Student: An exposed phenylalanine sits in a loop beside a sheet on this target, an archaeal TATA-box-binding protein. How does a nanobody fit around it?

The target: MKRINFRIENIVASANLGMELDLYTLGKKLANVEYEPEQFPGAILKLRNPRASLLLFKNGKIICTGCRTEKEVRKAINQAVAILRKAQKK

The starting nanobody: QVQLQESGGGLVQAGGSLRLSCTASGRTSSILAVGWFRQAPGKEREFVATVNSIVGTTDYADSVKGRFTISRDNAKNTVYLQMNSLKPEDTAVYYCAAKLIRNRLSLGRWDYWGQGTQVTVSS

Predicted structure:
């Protein structure tokens, strides 16, 4: 029987950042955050390295999509936390 | 790939209650979020409520907070909208919509829509 090769095409991961997110302010301050509550009540943060899309909710829960390895997921979430904490100072 | 069927609409007096259902079929494991929208005659379609299928987060339009509750029954692939303390301004066609999991997310992309169910609230 031939060995079956596979490739991970997408990893969907969730996390809780443990802080509330001001989606309106984030969308105003950050060019890579889109927030249009009339269309969808979450905000989308887009990262390029790793290439990922993160859905952000006001309660601090997030969903990370687009990564292909666990290492990329960890990197994307860590970058997101750093970006969001900096943007929400003051 | 995903089909949505609404039910539970009807005529109700102001102050009354209705429960809408949205049953999903097809590739339901790919659903990221389910939302309810409504459109009154002569008005633009507006967001009502959403529930996220992965993290369970819910959200509501300000006009319905405290009166409407969105919930889900995963065993039935069904999302409910419990509408209490109904007002004449809640009169609309209510639509269920699904947003799919994708590598690149988009705010305005709701991938599948139901046909709508009429809710009429009389005074």
């Amino acid at each position: 029987m031939k060995r079956i090769n596979f490739r991970i095409e997408n990893i969907v991961a969730s996390a809780n950042l443990g802080m509330e997110l001001d989606l309106y302010t984030l969308g105003k301050k950050l060019a890579n955050v889109e927030y249009e509550p009339e269309q969808f009540p979450g905000a989308i943060l887009k990262l390029r390295n790793p290439r990922a899309s993160l859905l952000l909710f006001k309660n601090g829960k997030i969903i990370c999509t687009g990564c292909r390895t666990e290492k990329e997921v960890r990197k994307a979430i860590n970058q997101a936390v750093a970006i969001l904490r900096k943007a929400q100072k003051k | 790939q995903v089909q949505l069927q609404e039910s539970g609409g009807g005529l109700v007096q102001a102050g009354g209650s209705l429960r809408l259902s949205c049953t999903a079929s097809g590739r339901t494991s790919s659903i990221l979020a389910v939302g309810w929208f409504r459109q009154a005659p002569g008005k633009e379609r507006e967001f009502v409520a959403t529930v996220n299928s992965i993290v369970g987060t819910t959200d509501y339009a300000d006009s319905v907070k405290g009166r409407f509750t969105i919930s889900r029954d995963n065993a039935k692939n069904t999302v409910y909208l419990q509408m209490n303390s109904l007002k004449p301004e809640d009169t609309a066609v209510y639509y269920c919509a699904a947003k799919l999991i994708r590598n690149r997310l988009s705010l305005g992309r709701w991938d599948y829509w139901g046909q709508g169910t009429q809710v009429t609230v009389s005074s």

Tutor: Its CDR3 loop meets that residue, Phe40, while CDR2 lies against the target's Phe57 and Ile63. Numbering runs sequentially along each chain. Every structure and change in binding here is computed, not measured.

Student: The first step mutates the binder's Lys99 to Asn, Leu107 to Ala and Gly108 to Asp. What happens?

Tutor: Lys99 touches the target's Phe40, Leu107 nestles among Glu34, Tyr35, Glu36, Phe40, Ala43 and Ile44, and Gly108's backbone hydrogen-bonds to Gln39. The mutations are expected to hurt, and no reliable pose emerges. Shrinking Leu107 may leave a hollow, though any of them could be responsible.

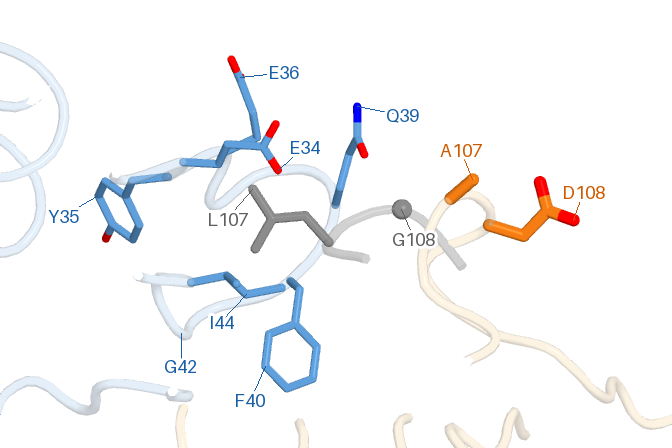
Leu107 to Ala and Gly108 to Asp, overlaid on the earlier pose near Gln39, Phe40 and Ile44, with old side chains gray, new ones orange and target residues blue. Throughout, dashed lines are the polar contacts of just the one model drawn; the discussion ignores those that don't recur across predictions.

Student: What about Leu32 to Asp, in CDR1?

Tutor: Leu32 rests on the target's Ile63. The predicted effect is negative, with the binder's placement uncertain. A charge probably suits this greasy surface poorly.

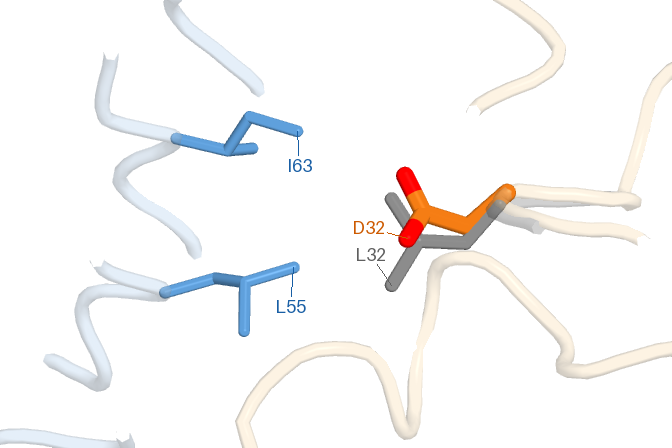
Leu32 to Asp, overlaid on the earlier pose near the target's Leu55 and Ile63.

Student: And Asn103 to Ser, Arg104 to Ser and Leu105 to Lys?

Tutor: Asn103 hydrogen-bonds to the target's Asn10 and Thr65, Arg104 lies against Arg51, and Leu105 covers Ile44 and Ser53. This is expected to hurt. Without a trustworthy pose, the cause is unclear.

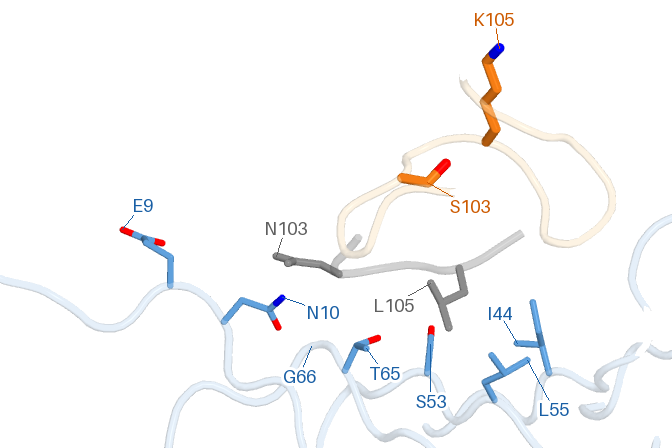
Leu105 to Lys and Asn103 to Ser, overlaid on the earlier pose near the target's Asn10, Ile44 and Ser53.

Student: Next come Asn52 to Ile and Arg104 to Met.

Tutor: Asn52 touches the target's Phe57, and Arg104 faces a like charge in Arg51. The predicted effect is strongly positive, making this the best design so far. Ile52 reaches both Phe40 and Phe57, while Met104 settles on Leu55, Ile63 and Thr65. The binder's Thr57 gains a hydrogen bond to the target's Asn59, though CDR3 loses backbone bonds to Thr65 and Lys46. Added nonpolar contact and less repulsion may both contribute.

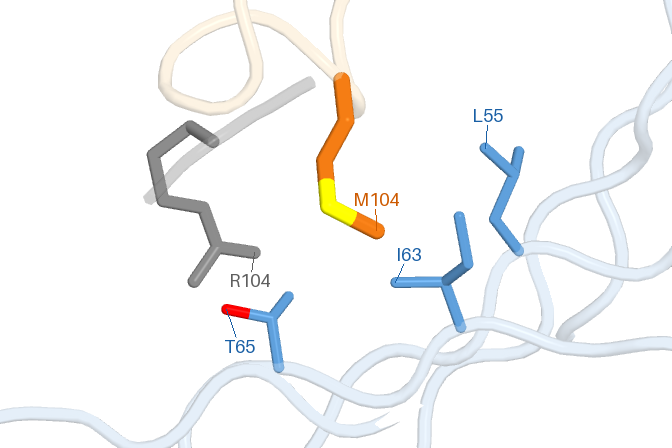
Arg104 to Met near the target's Leu55, Ile63 and Thr65, with the old binder overlaid on the new pose.

Student: Building on that, what does Gly56 to Asp do?

Tutor: Gly56, in CDR2, has no lasting contact. The mutation is expected to help and is carried forward. Asp56 only grazes the target's Lys61, and Ile52 slips off Phe40. Attraction between opposite charges is plausible, but no salt bridge appears.

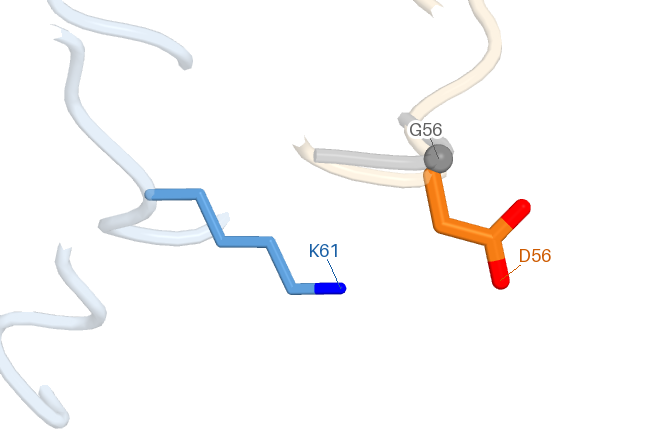
Gly56 to Asp beside the target's Lys61.

Student: Does Thr50 to Ser matter?

Tutor: Thr50 leans on the target's Pro41. The predicted effect is neutral, so Thr stays. Serine merely brushes Pro41, suggesting the methyl group adds little.

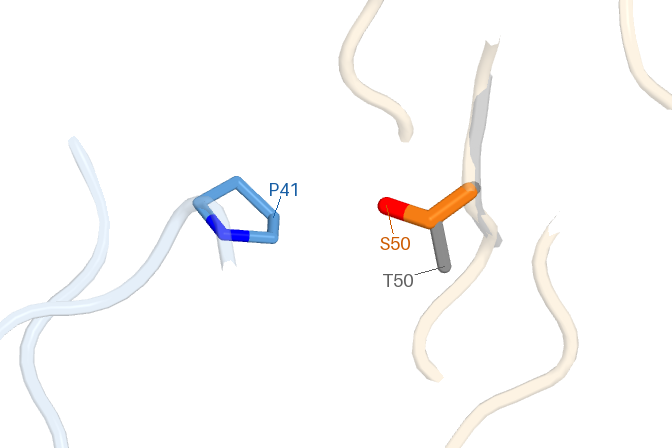
Thr50 to Ser beside the target's Pro41.

Student: Suppose Met104 and Leu105 both go to Glu?

Tutor: Met104 now contacts the target's Ile63 and Thr65, and Leu105 contacts Ile44, Ser53 and Thr65. The pair is expected to hurt. Glu104 finds no stable partner, while Glu105 stays on Ile44 and Ser53. Stripping water from a carboxylate there is probably costly.

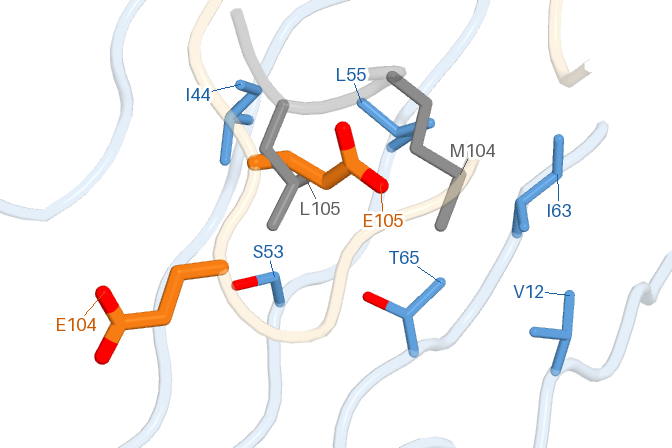
Met104 to Glu and Leu105 to Glu near the target's Ile44, Ser53, Ile63 and Thr65.

Student: What of Ile52 back to Asn, with Ile54 to Leu?

Tutor: They sit on the target's Phe57 and Ile63, respectively. The predicted effect is strongly negative. Leu54 keeps its contact, but Asn52 only skims the surface, and the binder's Thr57 loses the target's Phe57 and Asn59. That points toward Ile52 as important, without clearing Leu54.

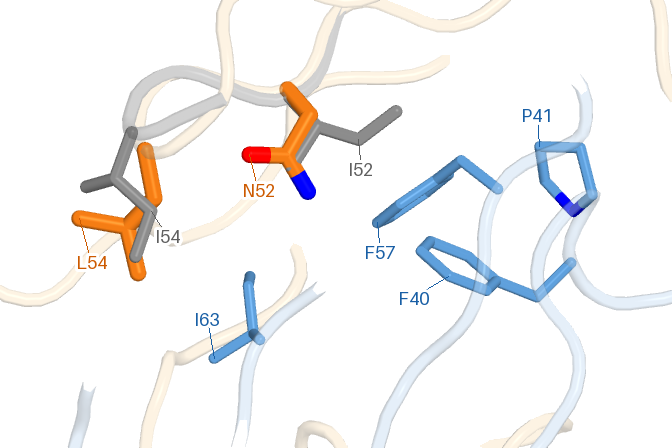
Ile52 to Asn and Ile54 to Leu near the target's Phe40, Phe57 and Ile63.

Student: How about Val55 to Ile, Thr57 to Ile and Gly108 to Ala?

Tutor: Val55 touches the target's Phe57, Lys61 and Ile63, with a backbone bond to Lys61. Thr57 hydrogen-bonds to Asn59, and Gly108 to Gln39. This step is expected to hurt badly. The binder's Ile55 preserves its contacts, but Ile57 and Ala108 trade hydrogen bonds for packing, perhaps a poor exchange.

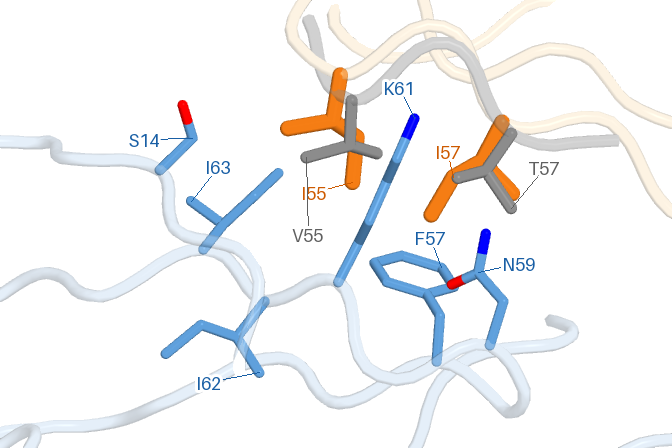
Val55 to Ile and Thr57 to Ile near the target's Phe57, Asn59, Lys61 and Ile63.

Student: And Ile54 to Tyr, Met104 to Asn and Leu107 to Tyr?

Tutor: Ile54 and Met104 share the target's Ile63, while Leu107 lies between Phe40 and Ile44. The predicted effect is large and negative. Yet Tyr54 adds contact with Val12, Asn104 hydrogen-bonds to Lys46 and Ser53, and Tyr107 bonds to the backbone of Glu36 and Gly42. These gains may not repay the loss of methionine's packing, or the rings may fit awkwardly.

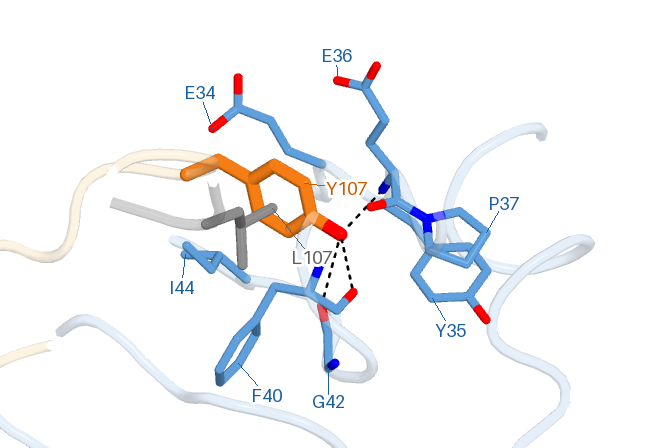
Leu107 to Tyr among the target's Glu36, Phe40, Gly42 and Ile44.

Student: What if Leu105 goes to Asn and Gly108 to Leu?

Tutor: Leu105 covers the target's Ile44, Ser53 and Thr65, and Gly108 bonds to Gln39. This is expected to hurt. Asn105 hydrogen-bonds to Ser53 but leaves Ile44, and Leu108 touches Gln39 without the backbone bond. Uncovering Ile44 is one plausible cost.

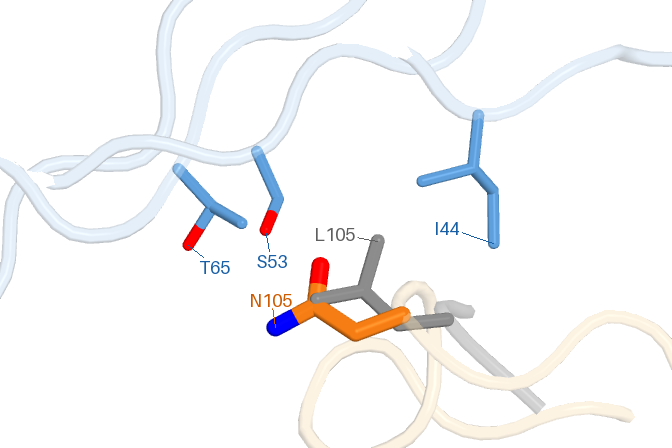
Leu105 to Asn near the target's Ile44, Ser53 and Thr65.

Student: Now Val55 to Glu, Thr57 to Ile and Leu107 to Asn?

Tutor: The first two flank the target's Phe57, and Leu107 adjoins Phe40. The predicted effect is sharply negative. Glu55 turns to Ser14, Ile57 cannot hydrogen-bond to Asn59, and Asn107 hardly engages. With Leu105 also leaving Ile44, both binder loops seem to loosen.

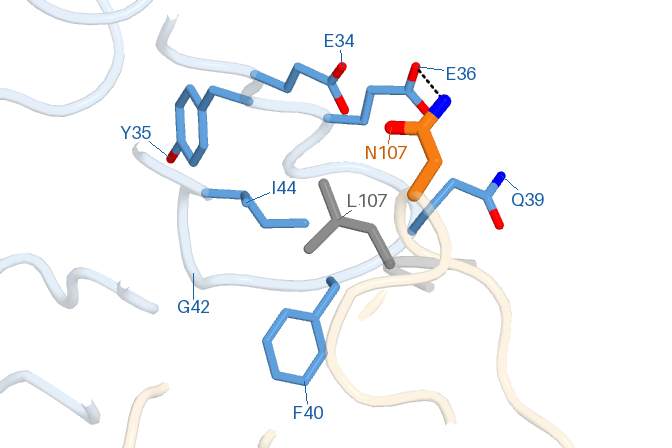
Leu107 to Asn near the target's Glu34, Glu36, Phe40 and Ile44.

Student: How does Leu32 to Ile fare?

Tutor: By now Leu32 only brushes the target's Phe40, Leu55 and Ile63. The swap is expected to hurt. Ile32 holds no contact, and the binder's Thr57 leaves the target's Phe57. Branching nearer the backbone may limit its reach.

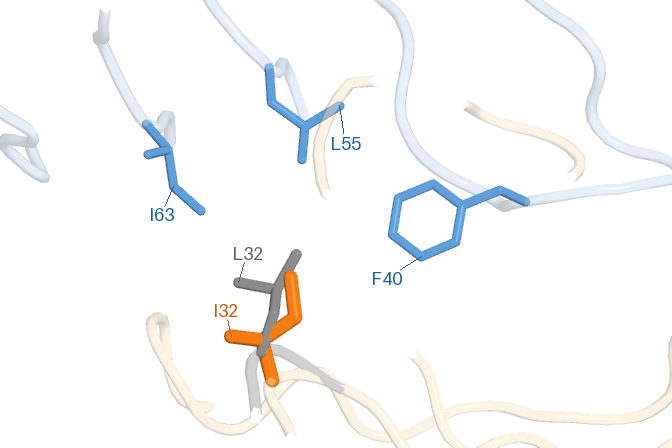
Leu32 to Ile near the target's Phe40, Leu55 and Ile63.

Student: And Thr28 to Ile?

Tutor: Thr28 lies in CDR1, clear of the target. Little change is expected, and Thr is retained. Isoleucine finds nothing to touch either.

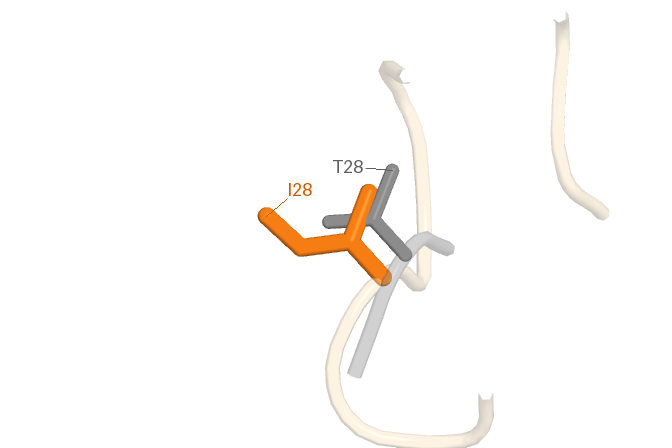
Thr28 to Ile, with no target residue close enough to draw.

Student: What about Leu32 to Phe, Val55 to Ile and Asp59 to Ser?

Tutor: Leu32 makes glancing contact, Val55 sits on the target's Phe57, Lys61 and Ile63, and Asp59 touches Pro41 and forms a salt bridge with Lys58. The predicted effect is positive, giving a new best design so far. Phe32 lies on the target's Leu55 and Ile63, Ile55 keeps valine's contacts, and Ile52 regains Phe40. Ser59 stays on Pro41 without the salt bridge. Fuller nonpolar coverage may explain the gain, but no mutation can be credited alone.

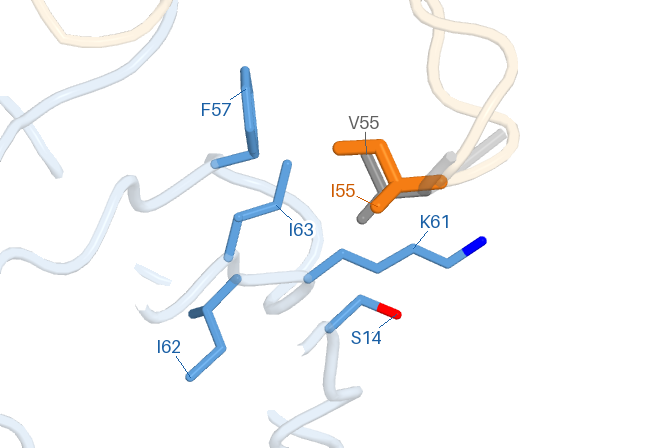
Val55 to Ile against the target's Phe57, Lys61 and Ile63.

Student: From there, Thr50 to Tyr and Leu107 to Thr?

Tutor: Thr50 meets the target's Pro41, and Leu107 its hollow beside Phe40. These are expected to hurt greatly, leaving no dependable pose. Tyrosine might crowd its spot, or threonine fall short.

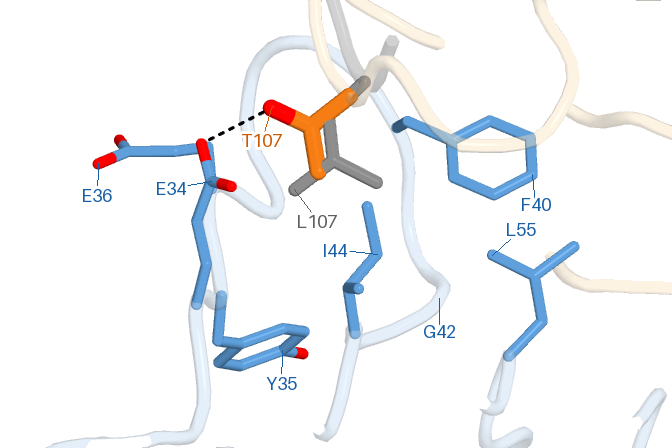
Leu107 to Thr near the target's Tyr35, Phe40 and Ile44.

Student: What does Gly108 to Ser do alone?

Tutor: Gly108 has its backbone bond to the target's Gln39. The predicted effect is negligible, so Gly remains. Ser108 rests against Gln39 instead, suggesting that bond is replaceable.

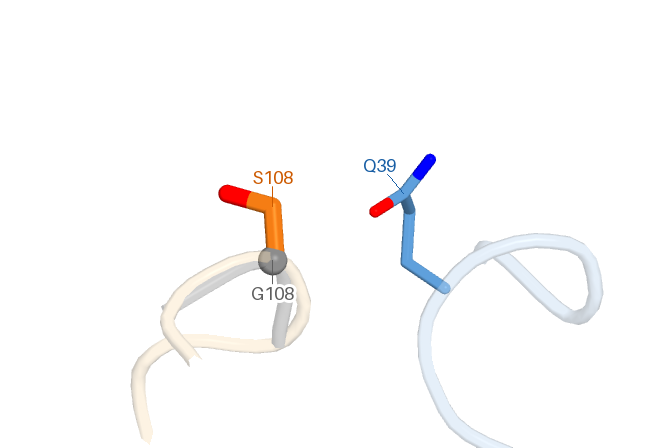
Gly108 to Ser beside the target's Gln39.

Student: And Asp56 to Ile with Lys99 to Arg?

Tutor: Asp56 grazes the target's Lys61, and Lys99 lies on Phe40. The pair is expected to hurt considerably. The replacements make similar contacts, but Ile54 leaves Ile63 and Ile55 loses its backbone bond to Lys61. Removing aspartate may unsettle CDR2, though arginine could share the blame.

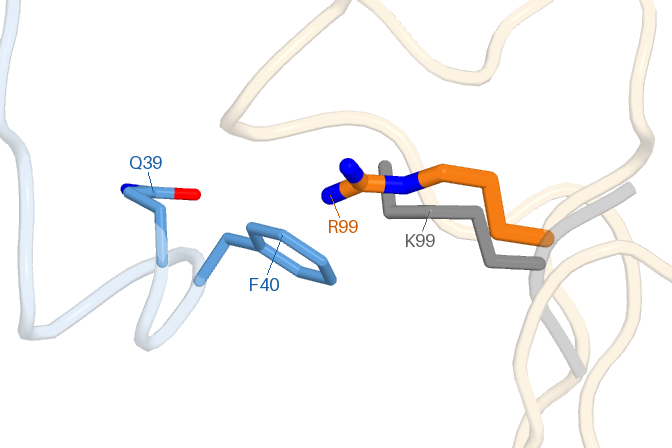
Lys99 to Arg near the target's Gln39 and Phe40.

Student: What about Leu107 to Gln?

Tutor: Leu107 contacts the target's Glu34, Tyr35, Glu36, Phe40 and Ile44. The predicted effect is negative. Gln107 hydrogen-bonds to the backbone of Glu34 and Glu36 and keeps Ile44, but loses Tyr35 and Phe40. Leucine's nonpolar fit appears worth more than those bonds.

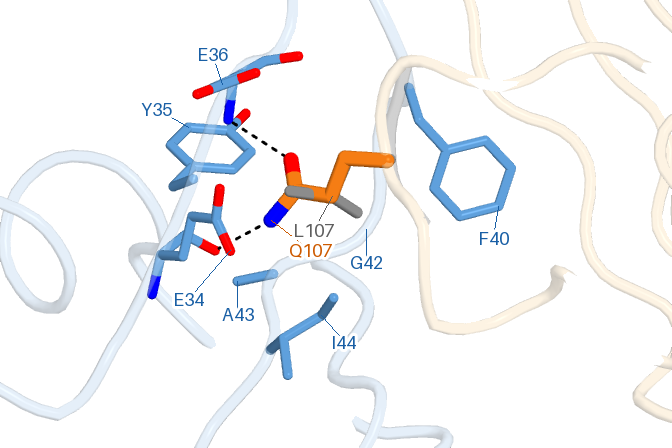
Leu107 to Gln among the target's Glu34, Glu36, Phe40 and Ile44.

Student: Which design comes out best overall?

Tutor: The one carrying Phe32, Ile52, Ile55, Asp56, Ser59 and Met104. It has a confidently modelled interface and is predicted to bind far better than the start.

Its sequence: QVQLQESGGGLVQAGGSLRLSCTASGRTSSIFAVGWFRQAPGKEREFVATVISIIDTTSYADSVKGRFTISRDNAKNTVYLQMNSLKPEDTAVYYCAAKLIRNMLSLGRWDYWGQGTQVTVSS

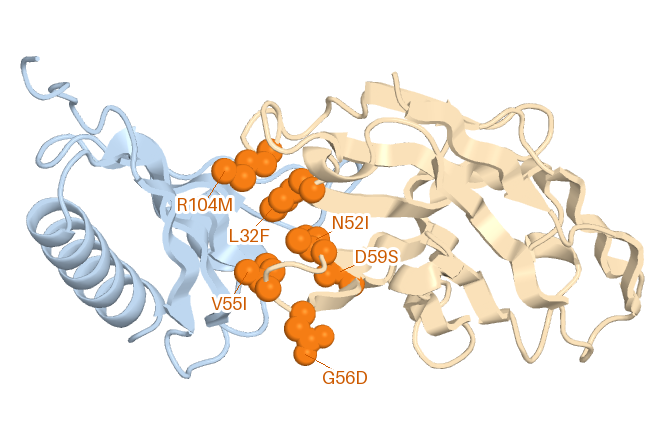
The whole final complex, with the target pale blue, the binder pale orange and the changed side chains as orange spheres.

Student: So what does this target want?

Tutor: The predictions favor nonpolar cover over its Phe40, Ile44, Leu55, Phe57 and Ile63. On the binder, that means leucines at 105 and 107, isoleucines at 52 and 54, valine or isoleucine at 55, methionine at 104 and a side chain with reach at 32, with Lys99 and Trp110 against Phe40. At the edge, they favor Asp56 near the target's Lys61 and Thr57 bonding to its Asn59. Positions 50 and 108 tolerate serine. They disfavor charges on the greasy patch, shrinking Leu107, and trading its snug packing for hydrogen bonds.